# Improving a Predicted Minibinder Against a DUF3168 Protein, One Trial at a Time

## The target and its site

The target was a DUF3168 domain-containing protein from an Acidobacteriota bacterium; "DUF" marks a domain of unknown function. The binder was a 94-residue minibinder. In each trial, one or two mutations were made to the best design so far, called the incumbent, and the result was compared with it.

Target sequence: MADSYTERVLQAVVAALDGAGKPAGVTVNRSRRQSVEKSQLPMISVYPIREEVTRATDQRRSPLVERRLRVEVKCRVVGDDQDNDALRKWAVQSLMTDQSLGGLALEIVEESTDWDADDATDADYSVAAVDFVVRYSTSRFNLENKS

Starting binder sequence: SEELLKAVAEVIDPLQAAAASAKGNEKAAKDSRKKLRKIIKEAKKLGDKDFARELYDYLIETLKNRIKAFENKGMNKEAAEAKKELKELIKEAQ

Co-folded model of the target and the binder:
């Protein structure tokens, strides 16, 4: 069974973050868990937030559908926001160097960083959630109208 | 047509899979682009100019992105070959 296009985009994001130059000791995963143990840090978690589909309601013959996927890249480290800067910098650099995910995406846009994403006010670790929007196209299976 | 839509779906999936790898498989991507160009030519023969234009625009945008990626990685030979392909594609799309 083949993965969905959305899943393939997420896999490509993970692969980029897990690439050459990743800071030592960092794991990259797909976990949405807010509760983590310090021994698991530093880590980057990747998950989808929302996908919007560009409607082509007046063009039922269109072969392509454009999608905009909001992906959250959550960086967590032991320490404070200064300690997290290197990890957030890596996340942004790894995705923005090739804004096309090797051609899978039409573009990637950095949208925001939220340093309070988990309501984690503990002094023990820092959270920086960086949101990206990935624009890509998929085929369309609307076969009712030809002309 | 329905047949052309199914043909596009069968080609788009392999093209995206080839592009999704961090290391990329340029041969597979190039082969998939050739298949898509054949589908576009069939659409043009059937008079479906909007279908053909949409797919040409997709190919052009994705190939421009591949060229930028090759240049960013210092892969100048691959970038030059892709630029030649892009020129041919733009001329074909007129």
């Amino acid at each position: 069974m083949a993965d969905s296009y959305t899943e393939r985009v997420l896999q490509a994001v993970v692969a980029a973050l897990d690439g050459a130059g990743k800071p030592a000791g960092v794991t990259v995963n797909r976990s949405r868990r807010q509760s983590v143990e310090k021994s698991q840090l530093p880590m980057i978690s990747v998950y989808p937030i929302r996908e919007e589909v560009t409607r082509a309601t007046d063009q039922r013959r269109s072969p392509l559908v454009e999608r905009r996927l909001r992906v959250e890249v959550k960086c967590r480290v032991v320490g404070d926001d200064q300690d997290n800067d290197a990890l957030r910098k890596w996340a942004v650099q790894s995705l923005m160097t090739d804004q096309s995910l090797g051609g899978l995406a039409l573009e990637i846009v950095e949208e925001s960083t939220d340093w309070d994403a988990d309501d984690a006010t503990d002094a023990d670790y820092s959270v920086a959630a960086v949101d990206f929007v990935v624009r890509y196209s998929t085929s369309r299976f609307n076969l009712e109208n030809k002309s | 047509s329905e047949e052309l839509l199914k043909a596009v779906a069968e080609v788009i999936d392999p093209l995206q899979a080839a592009a999704a790898s961090a290391k990329g498989n340029e041969k597979a991507a190039k082969d998939s682009r050739k298949k898509l160009r054949k589908i576009i030519k069939e659409a043009k023969k059937l008079g479906d100019k909007d279908f053909a234009r949409e797919l040409y625009d997709y190919l052009i945008e994705t190939l421009k992105n591949r060229i930028k990626a090759f240049e960013n990685k210092g892969m100048n030979k691959e970038a030059a070959e892709a630029k030649k392909e892009l020129k041919e594609l733009i001329k074909e799309a007129q």

The site combined several surfaces of the target: a helix carrying Tyr5 and Arg8, a loop from Asp98 to Ala105, strand residues such as Leu64, Leu106 and Arg135 to Ser139, and a patch around Pro63 and Phe141. The binder met it with helices 1 and 3.

Structures and outcomes alike were computed from predicted complexes and judged at the interface, not measured. Whether any of these designs really binds is unknown.

## Trial 1: Asp13Ser

Model output for Asp13Ser was impaired predicted binding to the target, so the incumbent stayed. Asp13, on binder helix 1, had packed against target Tyr5 and paired with target Arg8 through a salt bridge and a backbone hydrogen bond. The model did not place Ser13 confidently enough to read its contacts. A likely reason for the drop is charge: serine is neutral and cannot form the salt bridge.

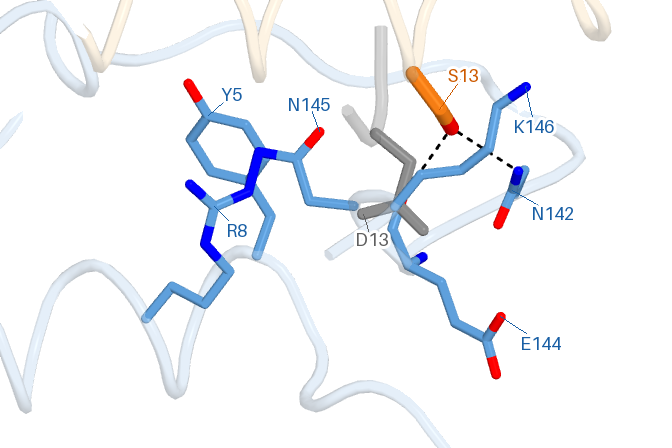
Asp13Ser, with the old side chain in gray, the new one in orange and target residues, including Tyr5 and Arg8, in blue. Dashes in these pictures mark polar contacts in a single prediction; the text counts only contacts that most of the models share.

## Trial 2: Ala20Met and Thr62Trp

For Ala20Met with Thr62Trp, predicted target affinity versus the incumbent was lower, and neither mutation was kept. Ala20, on helix 1, had only grazed target Leu104, while Thr62, on helix 3, had lightly touched Gly103 and Leu106. No reliable position emerged for either new side chain. Both are much larger than the originals, so crowding is a plausible cause, but the pair cannot show which one mattered.

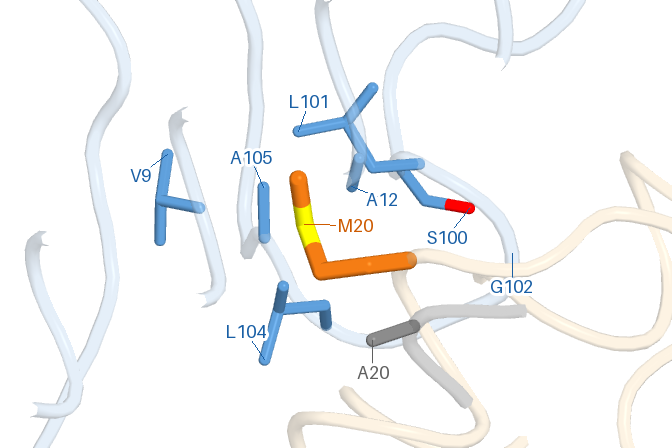
Ala20Met laid onto the earlier design's pose, near target residues Leu101, Gly102 and Leu104.

## Trial 3: Asp48Asn and Glu54Leu

With Asp48Asn and Glu54Leu introduced, the predicted verdict for binding was impairment; the incumbent remained. Asp48, in a binder loop, had made slight contact with target Arg61. Glu54, on helix 3, had done more: its side chain hydrogen-bonded to Ser62 and to the backbone of Leu64, and it packed on Ser62, Pro63 and Leu64. The new contacts could not be read with confidence. Leucine's side chain cannot hydrogen-bond, which may explain part of the loss, although Asp48Asn was present too.

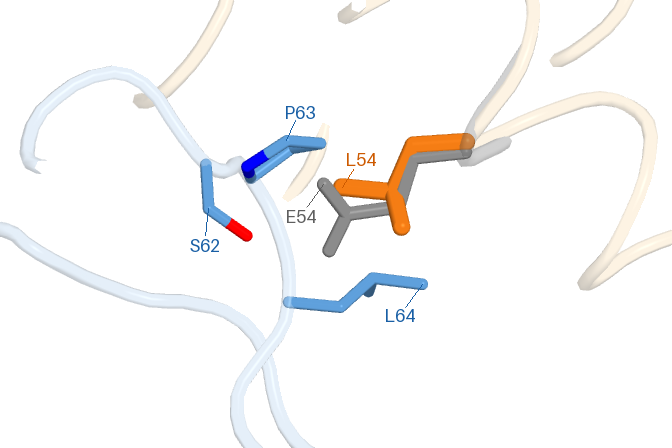
Glu54Leu laid onto the earlier design's pose, with target residues Ser62, Pro63 and Leu64.

## Trial 4: Asp48Gly and Glu61Gln

Here Asp48Gly with Glu61Gln lowered predicted binding, and the incumbent was unchanged. Asp48 again offered only its light touch on target Arg61. Glu61, on helix 3, had packed on Leu106 and formed a salt bridge with target Arg135. The replacements had no dependable modelled placement. Glutamine is neutral, so losing the salt bridge is a reasonable inference, but the two mutations were not separated.

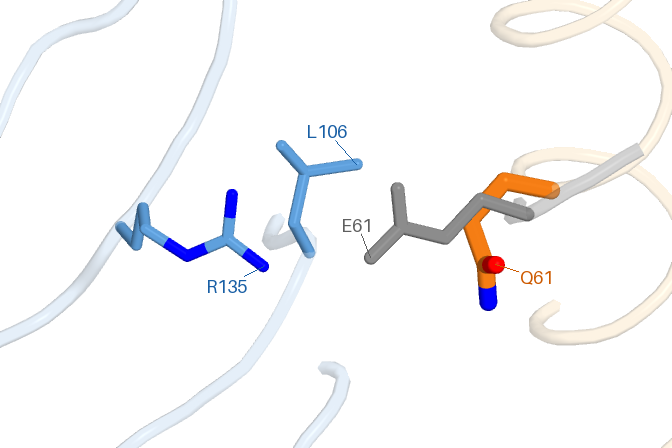
Glu61Gln beside target residues Leu106 and Arg135.

## Trial 5: Gln16His and Thr62Leu

Taken together, Gln16His and Thr62Leu appeared to favor binding in the predictions, and both were carried forward in a new incumbent. On helix 1, Gln16 had packed on target Tyr5 and Leu104 and hydrogen-bonded to the backbone of Ser137. His16 kept Tyr5 and that hydrogen bond but lost Leu104. On helix 3, Leu62 packed on Leu106, which Thr62 had only brushed. Nearby, Tyr58 also gained Leu106, Ala69 and Lys73 gained Asp98, and Asn65 lost its packing on Ser100. The added greasy contact at Leu106 may have helped, though credit cannot be divided between the mutations.

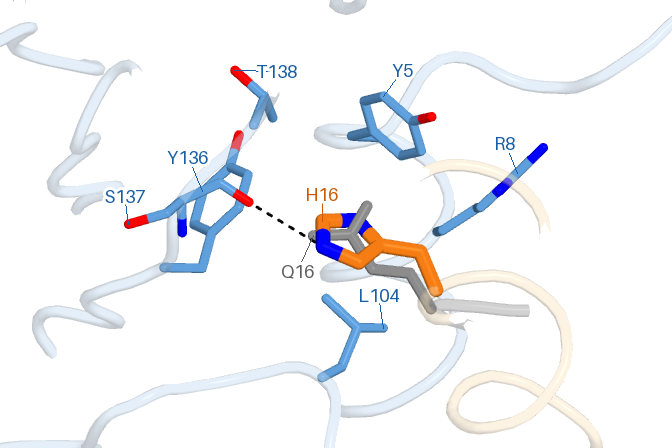
Gln16His near target residues Tyr5, Leu104 and Ser137.

## Trial 6: Asn65Arg and Asn72Gln

The binder bearing Asn65Arg and Asn72Gln underperformed the incumbent by a large predicted margin and was dropped. Both asparagines sat on helix 3. The side chain of Asn65 had hydrogen-bonded to the backbone of target Leu106; that of Asn72 had done the same with Thr97, while also packing on it. Neither replacement was placed confidently. Both new side chains are longer and may not have preserved these bonds, but the contacts do not settle which change did the damage.

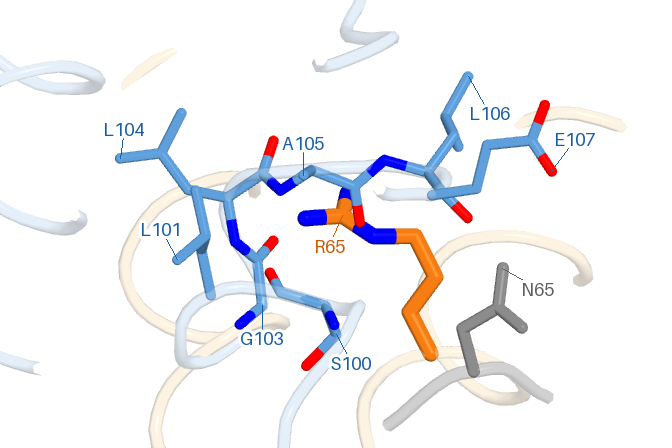
Asn65Arg laid onto the earlier design's pose, near target residues Ser100, Leu106 and Glu107.

## Trial 7: Ile12Leu and Glu54Asp

Model output for Ile12Leu with Glu54Asp was improved predicted binding to the target, and the pair became part of the incumbent. On helix 1, Ile12 had packed on target Leu64 and Ser139; Leu12 kept only Ser139. On helix 3, Asp54 retained the hydrogen bond to Ser62 and the packing on Pro63, gave up packing on Ser62 and Leu64, and gained a salt bridge with Arg60. That new charge pairing may account for the gain, but the mutations were not tested apart.

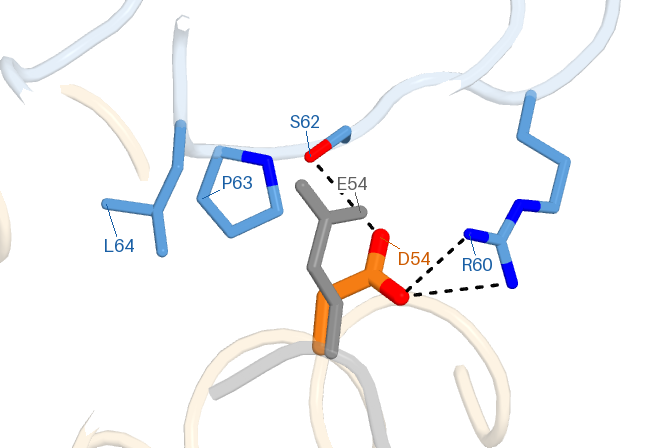
Glu54Asp with target residues Arg60, Ser62, Pro63 and Leu64.

## Trial 8: Val8Trp and Glu61Asp

For Val8Trp with Glu61Asp, predicted target affinity versus the incumbent was far lower, so neither was adopted. Val8, on helix 1, had made only light contact with target Pro63 and Ser139. Glu61 had still packed on Leu106 and bridged to Arg135. The modelled positions of Trp8 and Asp61 were too uncertain to interpret. Tryptophan is far bulkier than valine, and aspartate is shorter than glutamate; either difference could have contributed.

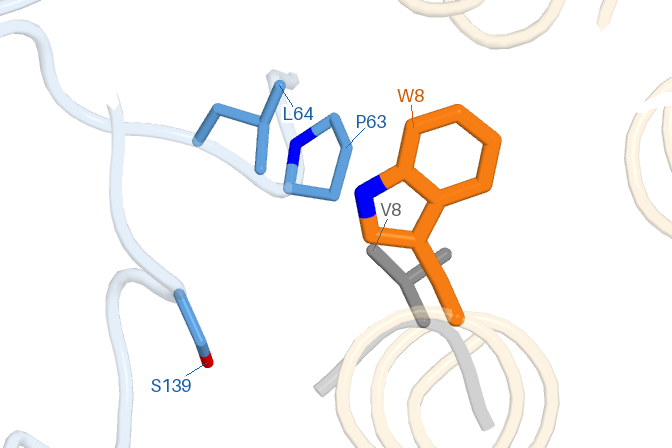
Val8Trp near target residues Pro63, Leu64 and Ser139.

## Trial 9: Val8Ala and Asn65Gln

With Val8Ala and Asn65Gln introduced, the predicted verdict for binding was a large impairment, and the incumbent stood. Val8 had the same light contacts with Pro63 and Ser139, and Asn65 the same side-chain hydrogen bond to the backbone of Leu106. Again, no trustworthy contacts were available for the new residues. Alanine offers less greasy surface than valine, while glutamine keeps asparagine's amide on a longer chain. The cause remains open.

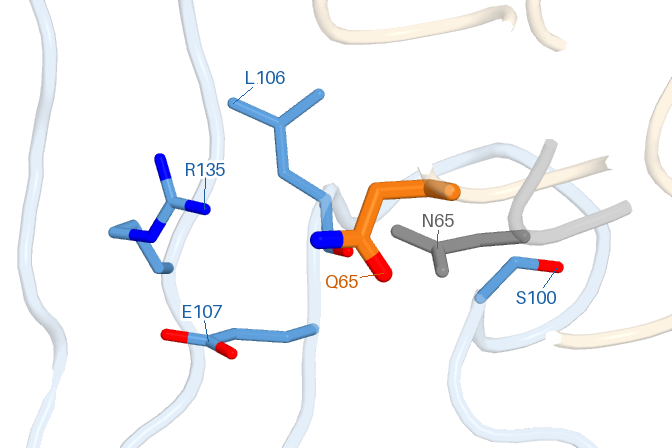
Asn65Gln near target residues Ser100, Leu106 and Glu107.

## Trial 10: Ala19Gly

Here Ala19Gly raised predicted binding, and it was carried forward. Ala19, on helix 1, had packed on target Gly103 and Leu104. Gly19 made only faint contact with the loop from Leu101 to Leu104, and Leu62 lost its packing on Gly103. The contacts therefore do not explain the improvement. Glycine's small size may have suited the close loop, but that is only a guess.

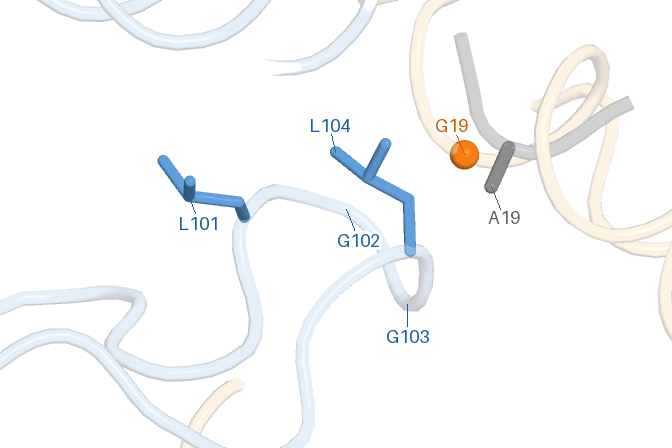
Ala19Gly beside target loop residues Leu101, Gly102, Gly103 and Leu104.

## Trial 11: Leu12Lys

Taken on its own, Leu12Lys appeared to disfavor binding strongly in the predictions, and Leu12 was retained. Leu12 had packed on target Thr138 and Ser139; Lys12 held no steady contact, and the whole pose shifted. Lys6 lost Phe141, Asp13 lost its backbone hydrogen bond to Arg8, and His16 lost Tyr5. New packing of Asp13 on Tyr5 and Arg66 on Gly103 did not compensate. Putting a charged side chain where a greasy one had packed is the likely problem.

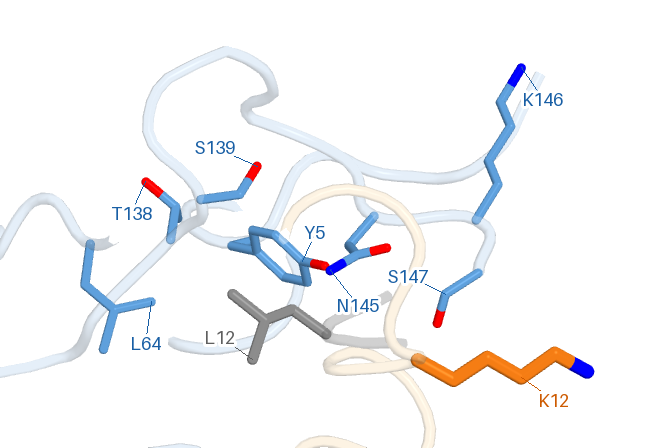
Leu12Lys with target residues Leu64, Thr138 and Ser139.

## Trial 12: Asn65Met

The binder bearing Asn65Met outperformed the incumbent in the predictions and replaced it. Asn65's hydrogen bond to the backbone of Leu106 was gone, but Met65 packed on target Gln99, Ser100, Leu106 and Glu107. Elsewhere, Asp50 lost its packing on Arg60. The likely inference is that broad contact from a long, greasy side chain outweighed one hydrogen bond.

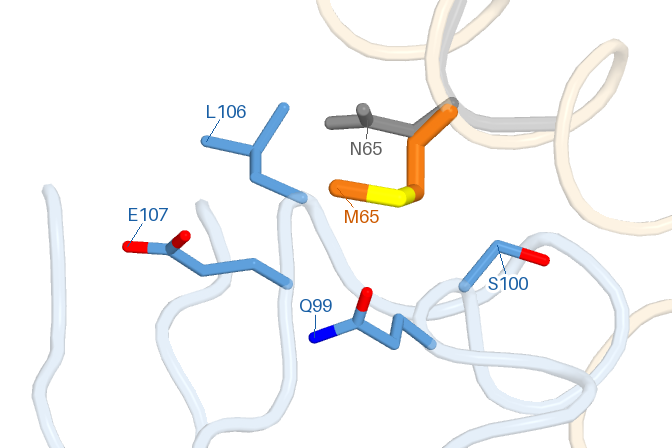
Asn65Met with target residues Gln99, Ser100, Leu106 and Glu107.

## Trial 13: Asn72Ser

Model output for Asn72Ser was severely impaired predicted binding to the target, so Asn72 stayed. Its side chain had hydrogen-bonded to the backbone of target Thr97 and packed on that residue. Ser72 only skimmed Thr97, and Met65 lost its packing on Glu107. Serine is shorter, which probably left it unable to replace asparagine's contacts.

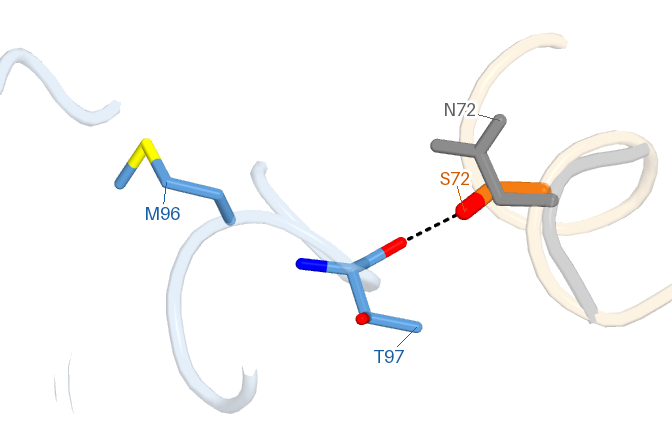
Asn72Ser near target residues Met96 and Thr97.

## Trial 14: Asp54Thr and Leu62Pro

For Asp54Thr with Leu62Pro, predicted target affinity versus the incumbent was far lower, and both were discarded. Asp54 had bridged to target Arg60, hydrogen-bonded to Ser62 and packed on Pro63; Leu62 had packed on Leu106. The new side chains could not be located with confidence. Threonine lacks the charge needed for a salt bridge, and proline tends to disrupt helices, so either mutation might be responsible.

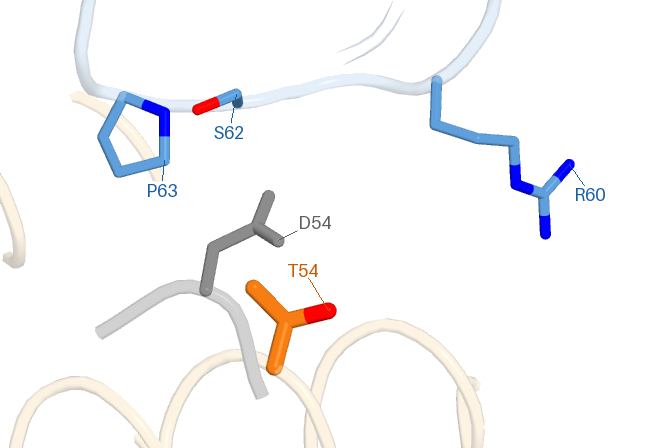
Asp54Thr with target residues Arg60, Ser62 and Pro63.

## Trial 15: Leu62Tyr

With Leu62Tyr introduced, the predicted verdict for binding was impairment, and Leu62 was kept. Leu62 had packed on target Leu106, whereas Tyr62 packed on Gly103 instead. Val8 gained Pro63, but Ala20 lost Arg8 and Asp54 lost its salt bridge with Arg60. Tyrosine's greater bulk may have disturbed this tightly shared surface.

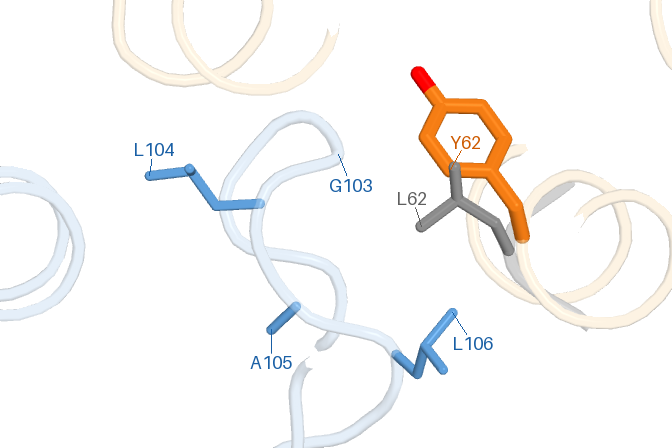
Leu62Tyr near target residues Gly103, Leu104 and Leu106.

## The final design

The overall best was the design from trial 12, carrying Ile12Leu, Gln16His, Ala19Gly, Glu54Asp, Thr62Leu and Asn65Met. Its predicted binding was far better than the starting design's, and its interface was modelled with confidence.

Final binder sequence: SEELLKAVAEVLDPLHAAGASAKGNEKAAKDSRKKLRKIIKEAKKLGDKDFARDLYDYLIELLKMRIKAFENKGMNKEAAEAKKELKELIKEAQ

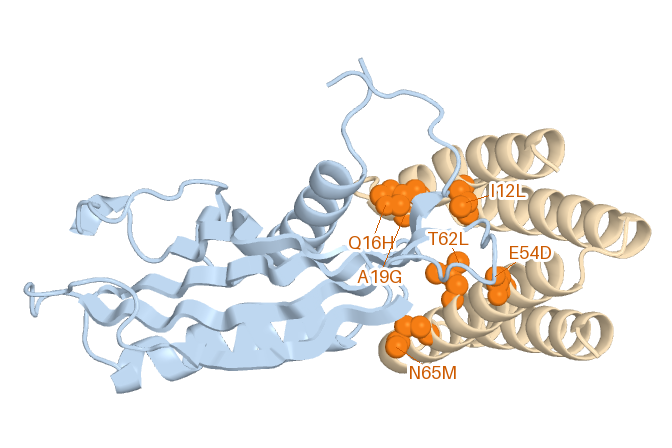
The whole final complex, with the target in pale blue, the binder in pale orange and side chains that differ from the start as orange spheres.

## What this target wants from a binder

The predictions favor greasy side chains along the middle of the interface. Leu5 and Ala9 on helix 1 covered target Phe141, and Phe51 and Leu55 on helix 3 covered Pro63. Leu12 packed on Thr138 and Ser139, where lysine was strongly disfavored. Leu62 and Met65 met Leu106. At position 62, tyrosine alone was worse, and tryptophan and proline failed in pairs. At position 65, arginine and glutamine also failed in pairs, so evidence against them is weaker than the evidence for methionine.

Around that center, the predictions favor acids facing the target's arginines: Asp13 toward Arg8, Asp54 toward Arg60 and Glu61 toward Arg135. Serine at 13 was worse on its own. Leucine and threonine at 54 were worse only alongside other mutations. At 61, neutral glutamine and shorter aspartate both appeared in losing pairs, so glutamate is the safer choice, not a proven requirement. Basic residues suit target Asp98, where Arg66 and Lys73 formed salt bridges.

Asn72 deserves protection: its side chain reached the backbone of Thr97, and serine alone was much worse. Near the loop at Gly103, glycine at position 19 was favored, though the contacts do not say why. His16 came through in a winning pair, so its own contribution is uncertain. Val8 is best left alone for now, since both larger and smaller replacements lost, each in company. Overall, the predictions advise against burying a new charge at position 12, breaking helix 3, or adding bulk where the binder already sits close to the target.